# Reading an antibody interface with an S1 motif protein

The target, an S1 motif domain-containing protein from Bacteroidota (possibly one domain of it): MSFKIVGTAKYMDLGTGFWGIVSDDGNEYLPMPMPDQLKLDGHKVECKAVKIDAMNMFMWGEPVRIVSFKTLNP

The starting antibody Fv: VH: EVQLLESGGDLIQPGGSLRLSCAASGVTISKARMSWVRQAPGKGLEWVSIINKYGQTAYADSVKGRFTISRDNSKNTLYLQMHSLRAEDTAVYYCARVDMYFSLDVWGKGTTVTVSS VL: DIVMTQSPSFLSASVGDRVTITCRASQGIRRWLAWYQQKPGKAPKLLIQAKGKLHSGVPSRFSGSGSGTEFTLTISSLQPEDFATYYCQQNYTALSTFGQGTKVEIK

Predicted structure:
């Protein structure tokens, strides 16, 4: 059930703060958790994720688990 | 050309019920975060309700328990079901699309609800 | 509940003037504040997206600044089409709230 995400890492300083990914096609994803290597606000990311059934208190993004990712240069 | 068109506003007595509709074109409601905002005559804007792409909802305290936001994906239409209407619910009701920063970047033209004896 | 207070509630200005409207939040909201313009009989329209980005198609004479509790909408050179009521909105909590509005008139 994994799928590919190509997009941009975003730090959302809403409430306690969270990391999201906005895909190039405009979808919002909420990694639970965001891998530390991808915590670069505004940087391109390419990863594989699975959708998860988790509580989403931010009303932002779809909860996912990142199962693998490429390290992308700036 | 994203367009939102509200309908269903009417004159109704206190305690009555009414369902507002918001027909969308140029945007797929099921893939959007959508909101209702109202404006009483001569007054400012008041946020009413929001629904996200995943079906989570939230409501202003003034309408909680009386209003329900919903959508019909096959008709690409957002709804606001209103019950137990009060005079203070008299307003123009707008539907709006909510962007990634929770700003309201597309608005409909509004539909007028008047609650009066 | 976060109370948003705009000042002034009303201002009179001439074409070409620099206009400043302030919005104060009752608690810190970082930069989660948006600005809207509404003309009589029309729906509001977004001017400044939360986090400060000018919305697409909005003239560059509009700008937003501030963070925390104090925010400013500036119109650098007022034009005839800018006579309207302006609202701020905090997007920091799910129970989003608007300021009471600032009406800008020609004079």
């Amino acid at each position: 059930m994994s799928f590919k995400i190509v997009g941009t890492a975003k730090y959302m300083d809403l409430g306690t703060g969270f990391w999201g990914i906005v895909s190039d096609d405009g979808n919002e994803y909420l990694p639970m958790p965001m891998p530390d290597q991808l915590k670069l606000d505004g940087h391109k990311v390419e990863c594989k994720a699975v959708k998860i059934d988790a509580m989403n208190m931010f009303m932002w993004g779809e909860p996912v688990r990142i199962v693998s990712f490429k390290t992308l240069n700036p | 050309e994203v367009q939102l068109l509200e309908s269903g506003g009417d004159l109704i007595q206190p305690g009555g019920s009414l369902r507002l509709s918001c027909a969308a074109s140029g945007v797929t409601i099921s893939k959007a975060r959508m909101s209702w905002v109202r404006q009483a005559p001569g007054k400012g804007l008041e946020w009413v309700s929001i629904i996200n792409k995943y079906g989570q909802t939230a409501y202003a305290d003034s309408v909680k328990g009386r209003f329900t936001i919903s959508r019909d994906n096959s008709k690409n239409t957002l709804y606001l079901q209103m019950h137990s209407l009060r005079a203070e619910d008299t307003a123009v009701y707008y539907c709006a699309r909510v962007d990634m920063y929770f700003s309201l970047d597309v608005w409909g033209k509004g539909t007028t609800v008047t609650v009066s004896s | 509940d976060i109370v948003m207070t705009q000042s002034p509630s009303f201002l009179s200005a001439s074409v070409g003037d620099r206009v400043t409207i302030t919005c104060r939040a009752s608690q810190g909201i970082r930069r989660w504040l948006a600005w809207y313009q509404q003309k009589p009989g029309k729906a509001p329209k977004l001017l400044i997206q939360a986090k400060g980005k000018l919305h697409s198609g909005v003239p560059s004479r509009f700008s937003g600044s501030g963070s925390g509790t104090e925010f400013t909408l500036t119109i650098s050179s007022l034009q005839p089409e800018d006579f309207a009521t302006y609202y701020c909105q905090q997007n920091y909590t799910a129970l989003s709230t608007f300021g009471q509005g600032t009406k800008v008139e020609i004079k």

The site spans target loop residues D13–G17 and N56–G61, plus strand residues N27, E28, E62 and P63. Binder residues carry HC (heavy chain) or LC (light chain), and numbering is sequential along each chain. Each trial edits the parent, the best design so far.

Nothing here was made or measured; all structures and outcomes are computed.

## Trial 1: HC I50V

HC I50, in CDR-H2, packs against target M59. True or false: I50V strengthens predicted binding.

Result: False; it weakens, and the parent stays. The variant has no reliable pose. Valine is only one carbon smaller, suggesting that the fit beside M59 is sensitive to shape.

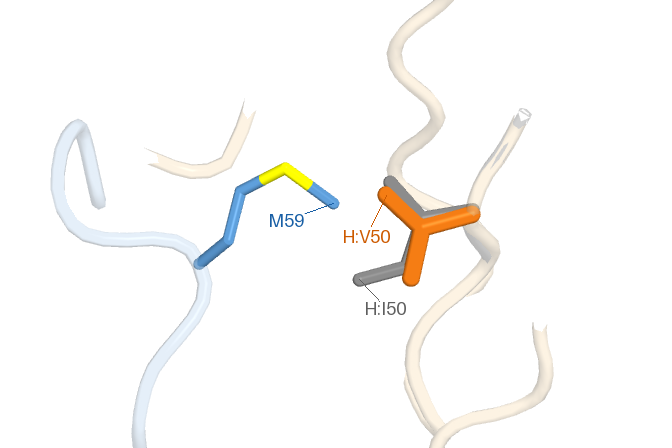
HC I50V laid onto the parent's pose near target M59, with the old side chain gray, the new one orange and the target blue. The close-ups each come from a single predicted structure, whose polar contacts are dashed; the text counts only contacts that most of the models share.

## Trial 2: HC Y101R

HC Y101, in CDR-H3, rests on target M12. Does Y101R weaken or strengthen predicted binding?

Result: It strengthens it, and the variant becomes the parent. The arginine makes no steady contact, but the pose shifts. HC R33 trades its E28 salt bridge and M59 backbone hydrogen bond for packing on M59, while HC N52 gains a bond to that backbone. HC Y54 loses its E62 backbone bond and packs on E28. The gain may come from this rearrangement.

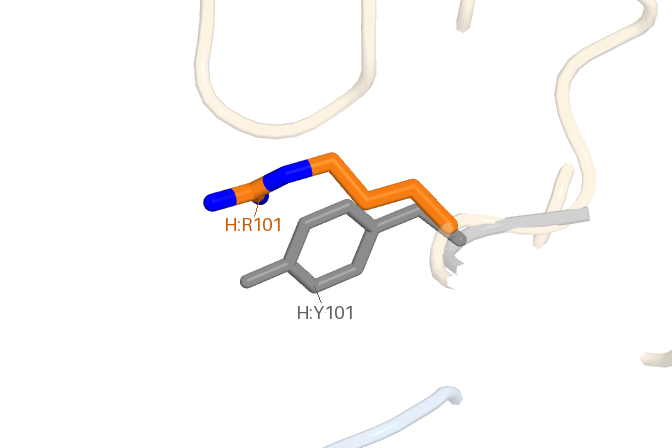
HC Y101R, with the old binder laid onto the new pose and no target residue close enough to draw.

## Trial 3: LC W32K

LC W32, in CDR-L1, covers target D13, L14 and G15 and hydrogen-bonds to the G15 backbone. How does predicted binding shift, if at all, with W32K?

Result: It shifts downward, so the parent stays. Lysine forms a salt bridge and a backbone hydrogen bond with D13. HC Q56 gains packing on N56, while LC T93 leaves M57. The charge pair apparently cannot replace a flat ring against this loop.

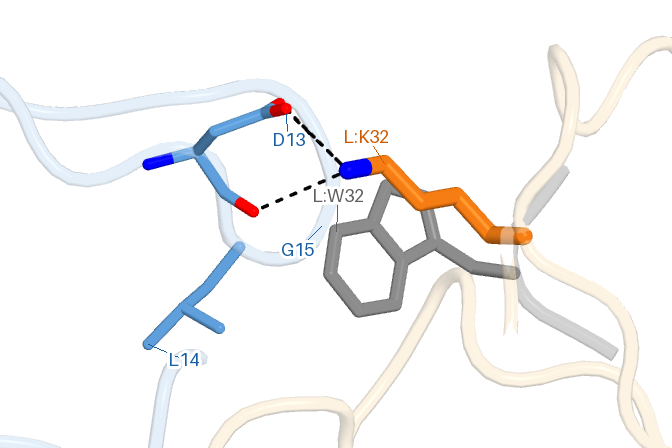
LC W32K beside target D13, L14 and G15.

## Trial 4: HC Y54G

HC Y54, in CDR-H2, packs on target E28, G61 and E62 and hydrogen-bonds to the E28 backbone. In which direction does Y54G push predicted binding?

Result: Sharply downward; the edit is dropped. No dependable pose emerges. Glycine has no side chain, so it probably leaves this surface uncovered.

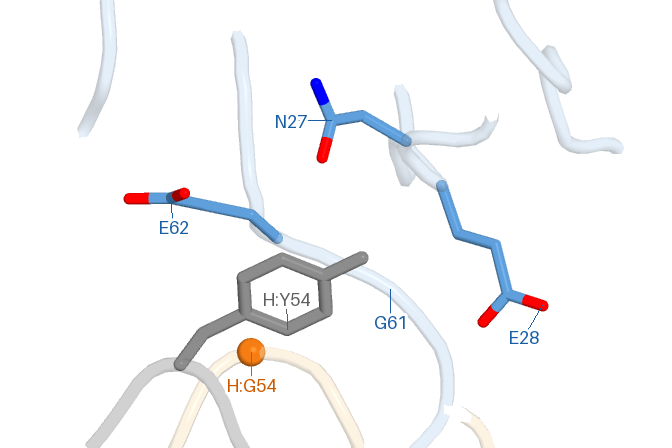
HC Y54G with target N27, E28, G61 and E62.

## Trial 5: HC I50P

HC I50 lies against target M59. Is the predicted effect of I50P enhancing, neutral or detrimental?

Result: Detrimental, and the parent stays. Proline still touches M59, but HC R33 leaves M59 for a salt bridge with E28, and LC W32 loses G15. New packing of HC Q56 on N56 and HC F102 on L14 does not compensate. Proline may distort the local backbone.

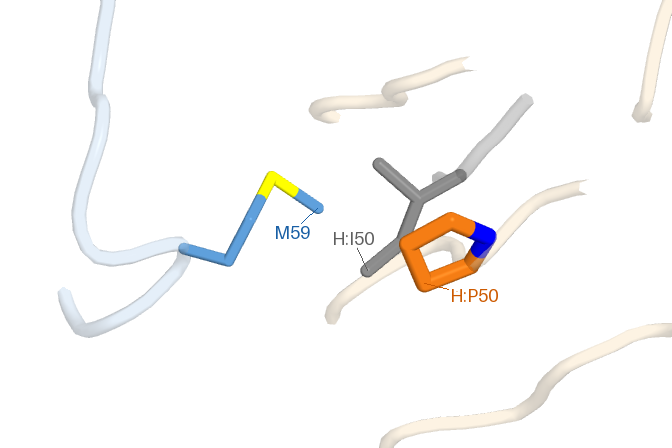
HC I50P beside target M59.

## Trial 6: HC R33G

HC R33, in CDR-H1, packs on target M59. True or false: R33G strengthens predicted binding.

Result: False; it becomes far weaker, and the edit is discarded. The complex cannot be modelled with confidence. Arginine's long side chain likely helps enclose M59, which glycine cannot do.

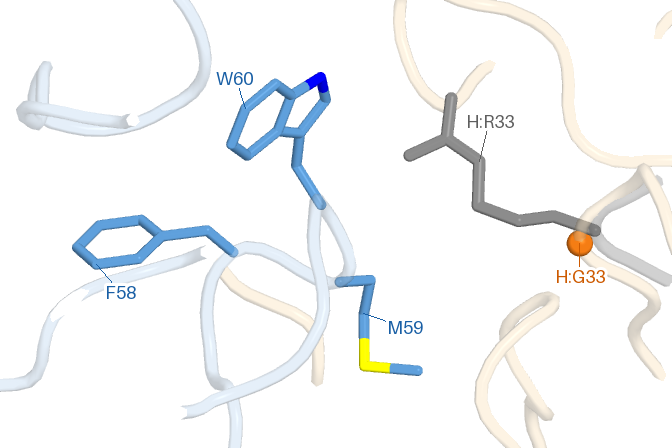
HC R33G with target F58, M59 and W60.

## Trial 7: LC W32F

LC W32 lies over target D13–G15 and bonds to the G15 backbone. Does W32F weaken or strengthen predicted binding?

Result: Neither; it holds about steady, and the parent stays. Phenylalanine packs on L14 and G15 without the hydrogen bond or the D13 contact. Set beside W32K, this suggests that aromatic packing matters more than the bond.

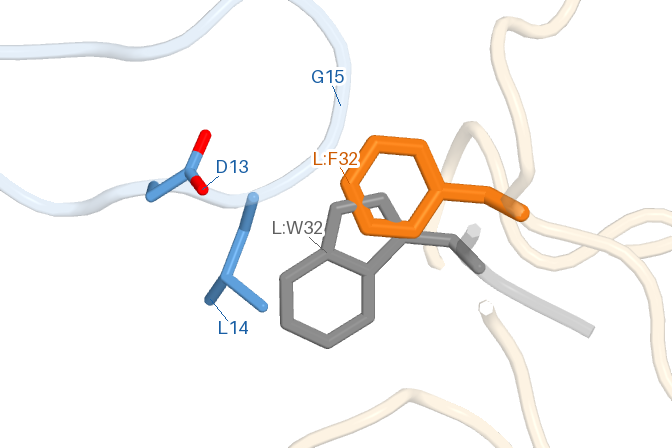
LC W32F beside target D13, L14 and G15.

## Trial 8: HC I51F

HC I51, in CDR-H2, only grazes target M59. How does predicted binding shift with I51F?

Result: Downward, with no trustworthy pose; the parent stays. So faint a contact does not explain the loss. The larger ring may disturb the antibody's own packing.

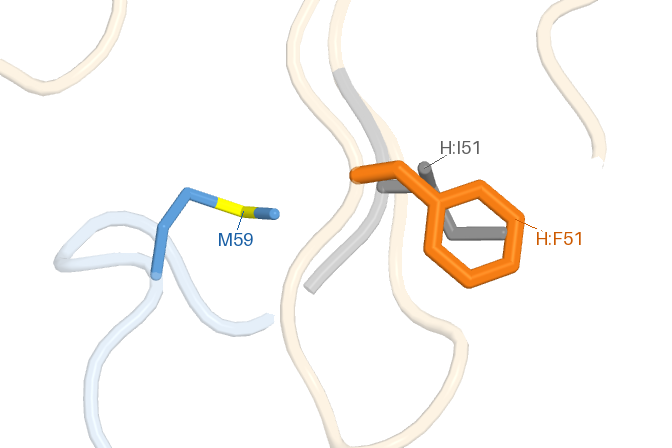
HC I51F near target M59.

## Trial 9: LC R30Q

LC R30, in CDR-L1, forms a salt bridge with target D13 and a hydrogen bond to the G15 backbone. In which direction does R30Q push predicted binding?

Result: Steeply downward, so the edit is dropped. The pose becomes uncertain. Glutamine is shorter and neutral, so the likely cost is the charge pairing with D13.

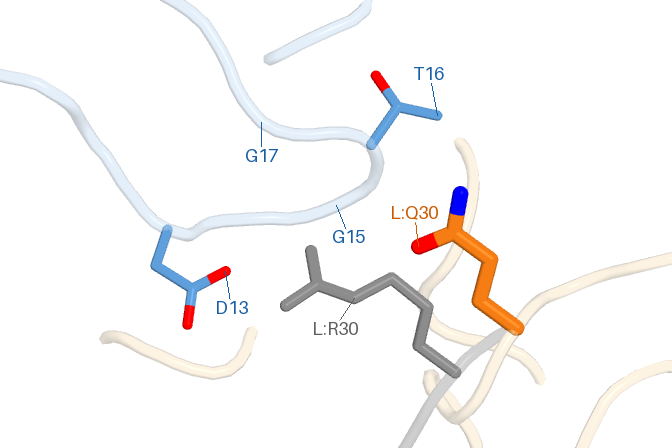
LC R30Q with target D13, G15, T16 and G17.

## Trial 10: HC Y54T

HC Y54 spans target E28, G61 and E62. Classify the predicted effect of Y54T: enhancing, neutral or detrimental?

Result: Detrimental; the parent stays. No clear pose is found. Threonine keeps a hydroxyl but probably lacks the reach and breadth of tyrosine.

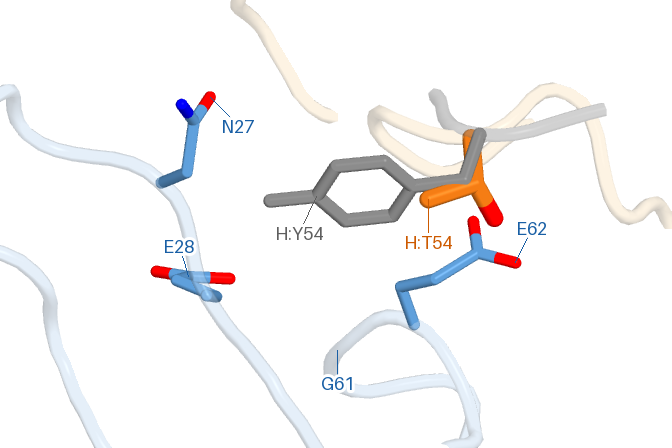
HC Y54T with target N27, E28, G61 and E62.

## Trial 11: HC Y54K

HC Y54 touches the acidic target residues E28 and E62. True or false: Y54K strengthens predicted binding.

Result: False; it falls greatly, and the parent stays. The model settles on no convincing pose. Opposite charge alone seems a poor substitute for the ring.

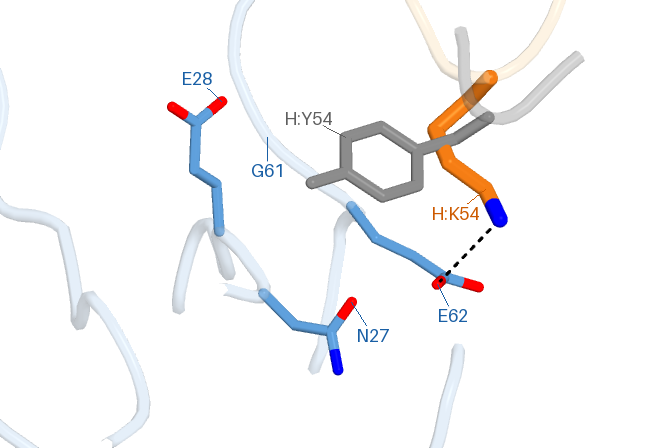
HC Y54K with target N27, E28, G61 and E62.

## Trial 12: HC I50F

HC I50 contacts target M59. Does I50F weaken or strengthen predicted binding?

Result: It weakens it greatly, and the edit is discarded. There is no reliable pose, perhaps because the ring crowds M59. With valine and proline also worse, the space seems to suit isoleucine's particular shape.

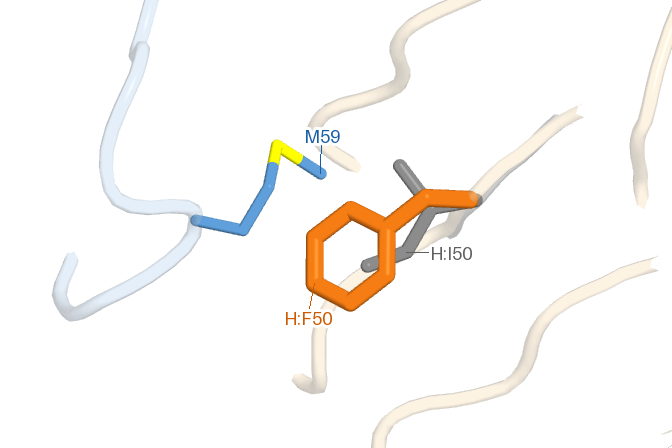
HC I50F laid onto the parent's pose beside target M59.

## Trial 13: LC L95M

LC L95, in CDR-L3, brushes target M57. How does predicted binding shift, if at all, with L95M?

Result: It hardly shifts, so the parent stays. Methionine has no lasting target contact, and LC A94 loses its packing on F58. This marginal position appears to accept either hydrophobic residue.

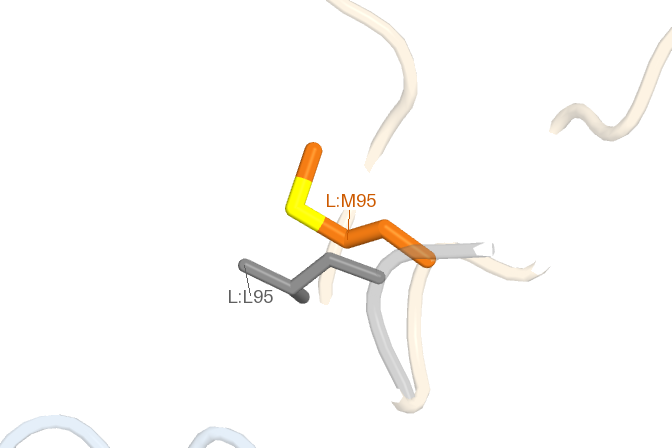
LC L95M, with no target residue close enough to draw.

## Trial 14: HC K53R

HC K53, in CDR-H2, forms a salt bridge with target E28. In which direction does K53R push predicted binding?

Result: Essentially nowhere; the parent stays. Arginine keeps the charge but only skims G26 and E28, suggesting that this particular salt bridge adds little.

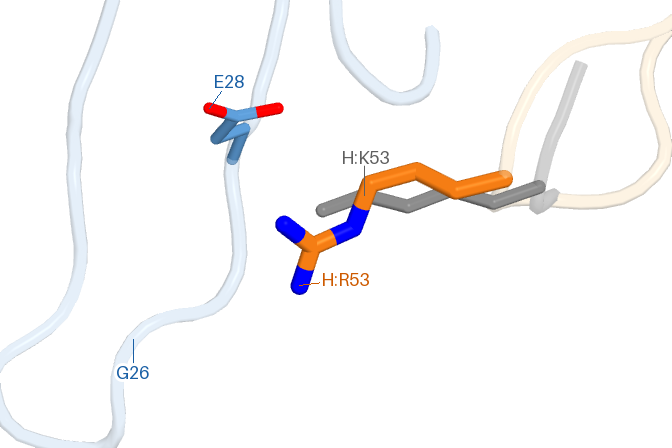
HC K53R with target G26 and E28.

## Trial 15: HC Y54L

HC Y54 both packs on target E28, G61 and E62 and bonds to the E28 backbone. Is the predicted effect of Y54L enhancing, neutral or detrimental?

Result: Strongly detrimental, with the pose unresolved; the parent stays. Hydrophobic bulk is apparently not enough. The substitutions here point to tyrosine's ring, perhaps together with its hydroxyl.

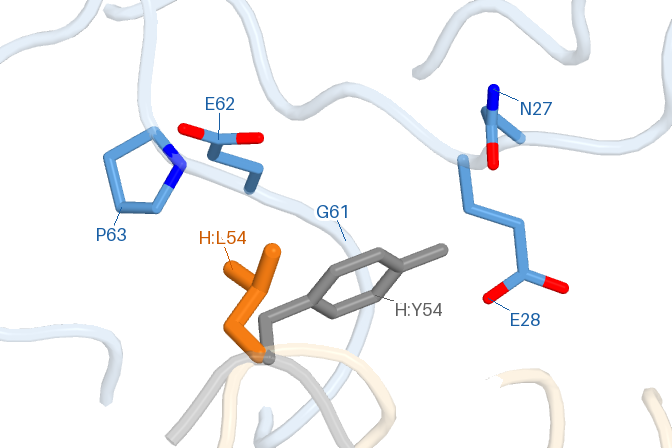
HC Y54L with target N27, E28, G61, E62 and P63.

## Trial 16: LC N91A

LC N91, in CDR-L3, lightly touches target G15. True or false: N91A strengthens predicted binding.

Result: True; it improves, and the variant becomes the parent. Alanine makes no steady target contact, but HC F102 now packs on L14. Removing the polar side chain may let those hydrophobic groups meet.

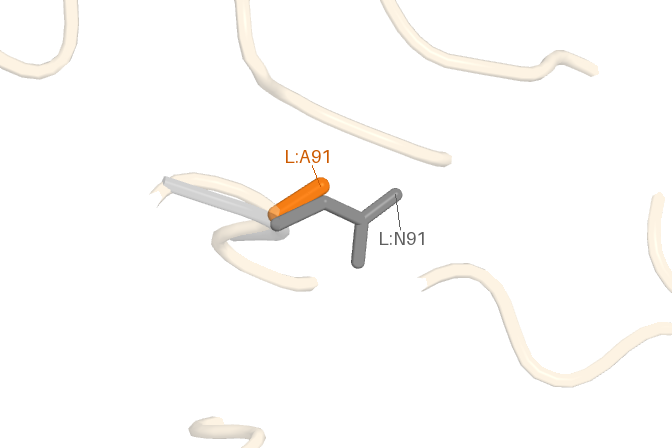
LC N91A, with no target residue close enough to draw.

## Trial 17: HC M100L

HC M100, in CDR-H3, makes only glancing contact with target L14. Does M100L weaken or strengthen predicted binding?

Result: It strengthens it, and the edit is kept. Leucine packs against L14. Its branched, less flexible side chain probably fits there more snugly.

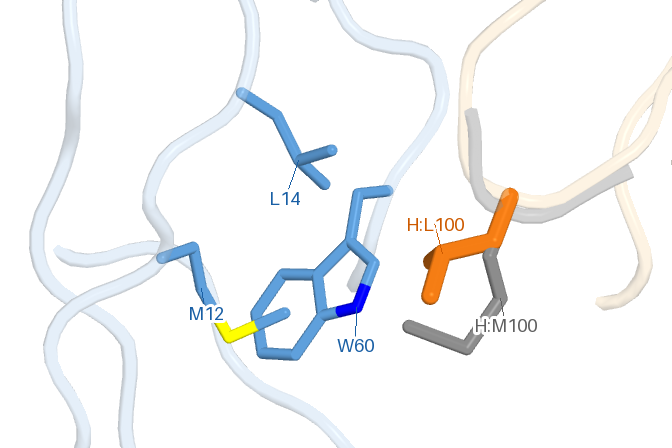
HC M100L with target M12, L14 and W60.

## The resulting design

The best design overall combines HC Y101R, LC N91A and HC M100L: VH: EVQLLESGGDLIQPGGSLRLSCAASGVTISKARMSWVRQAPGKGLEWVSIINKYGQTAYADSVKGRFTISRDNSKNTLYLQMHSLRAEDTAVYYCARVDLRFSLDVWGKGTTVTVSS VL: DIVMTQSPSFLSASVGDRVTITCRASQGIRRWLAWYQQKPGKAPKLLIQAKGKLHSGVPSRFSGSGSGTEFTLTISSLQPEDFATYYCQQAYTALSTFGQGTKVEIK

It is predicted to bind far better than the start, with moderate confidence in its interface. In this model, HC R101 also packs on L14 and hydrogen-bonds to the D13 backbone.

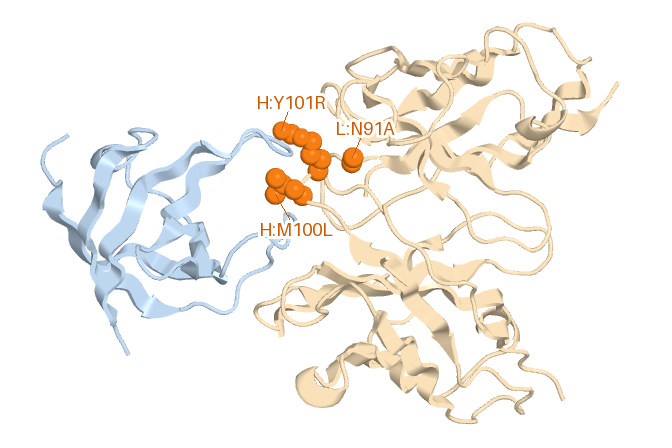
The final complex, with the target pale blue, the binder pale orange and the changed side chains as orange spheres.

## What this target wants

At the target's D13–G15 loop, the predictions favor arginine at LC 30 to pair with D13, and an aromatic ring at LC 32. Around L14 they favor HC L100 and R101 alongside HC F102, with a small alanine at LC 91.

Around target M59, they favor isoleucine at HC 50 and the long arginine at HC 33. Across E28, G61 and E62, tyrosine at HC 54 beats every replacement tried. HC 53 and LC 95 tolerate the conservative swaps tested.

The predictions argue against resizing HC I50 or making it proline, enlarging HC I51, stripping HC R33 or neutralizing LC R30. They also disfavor trading the rings at HC 54 and LC 32 for lysine, even beside acidic target residues.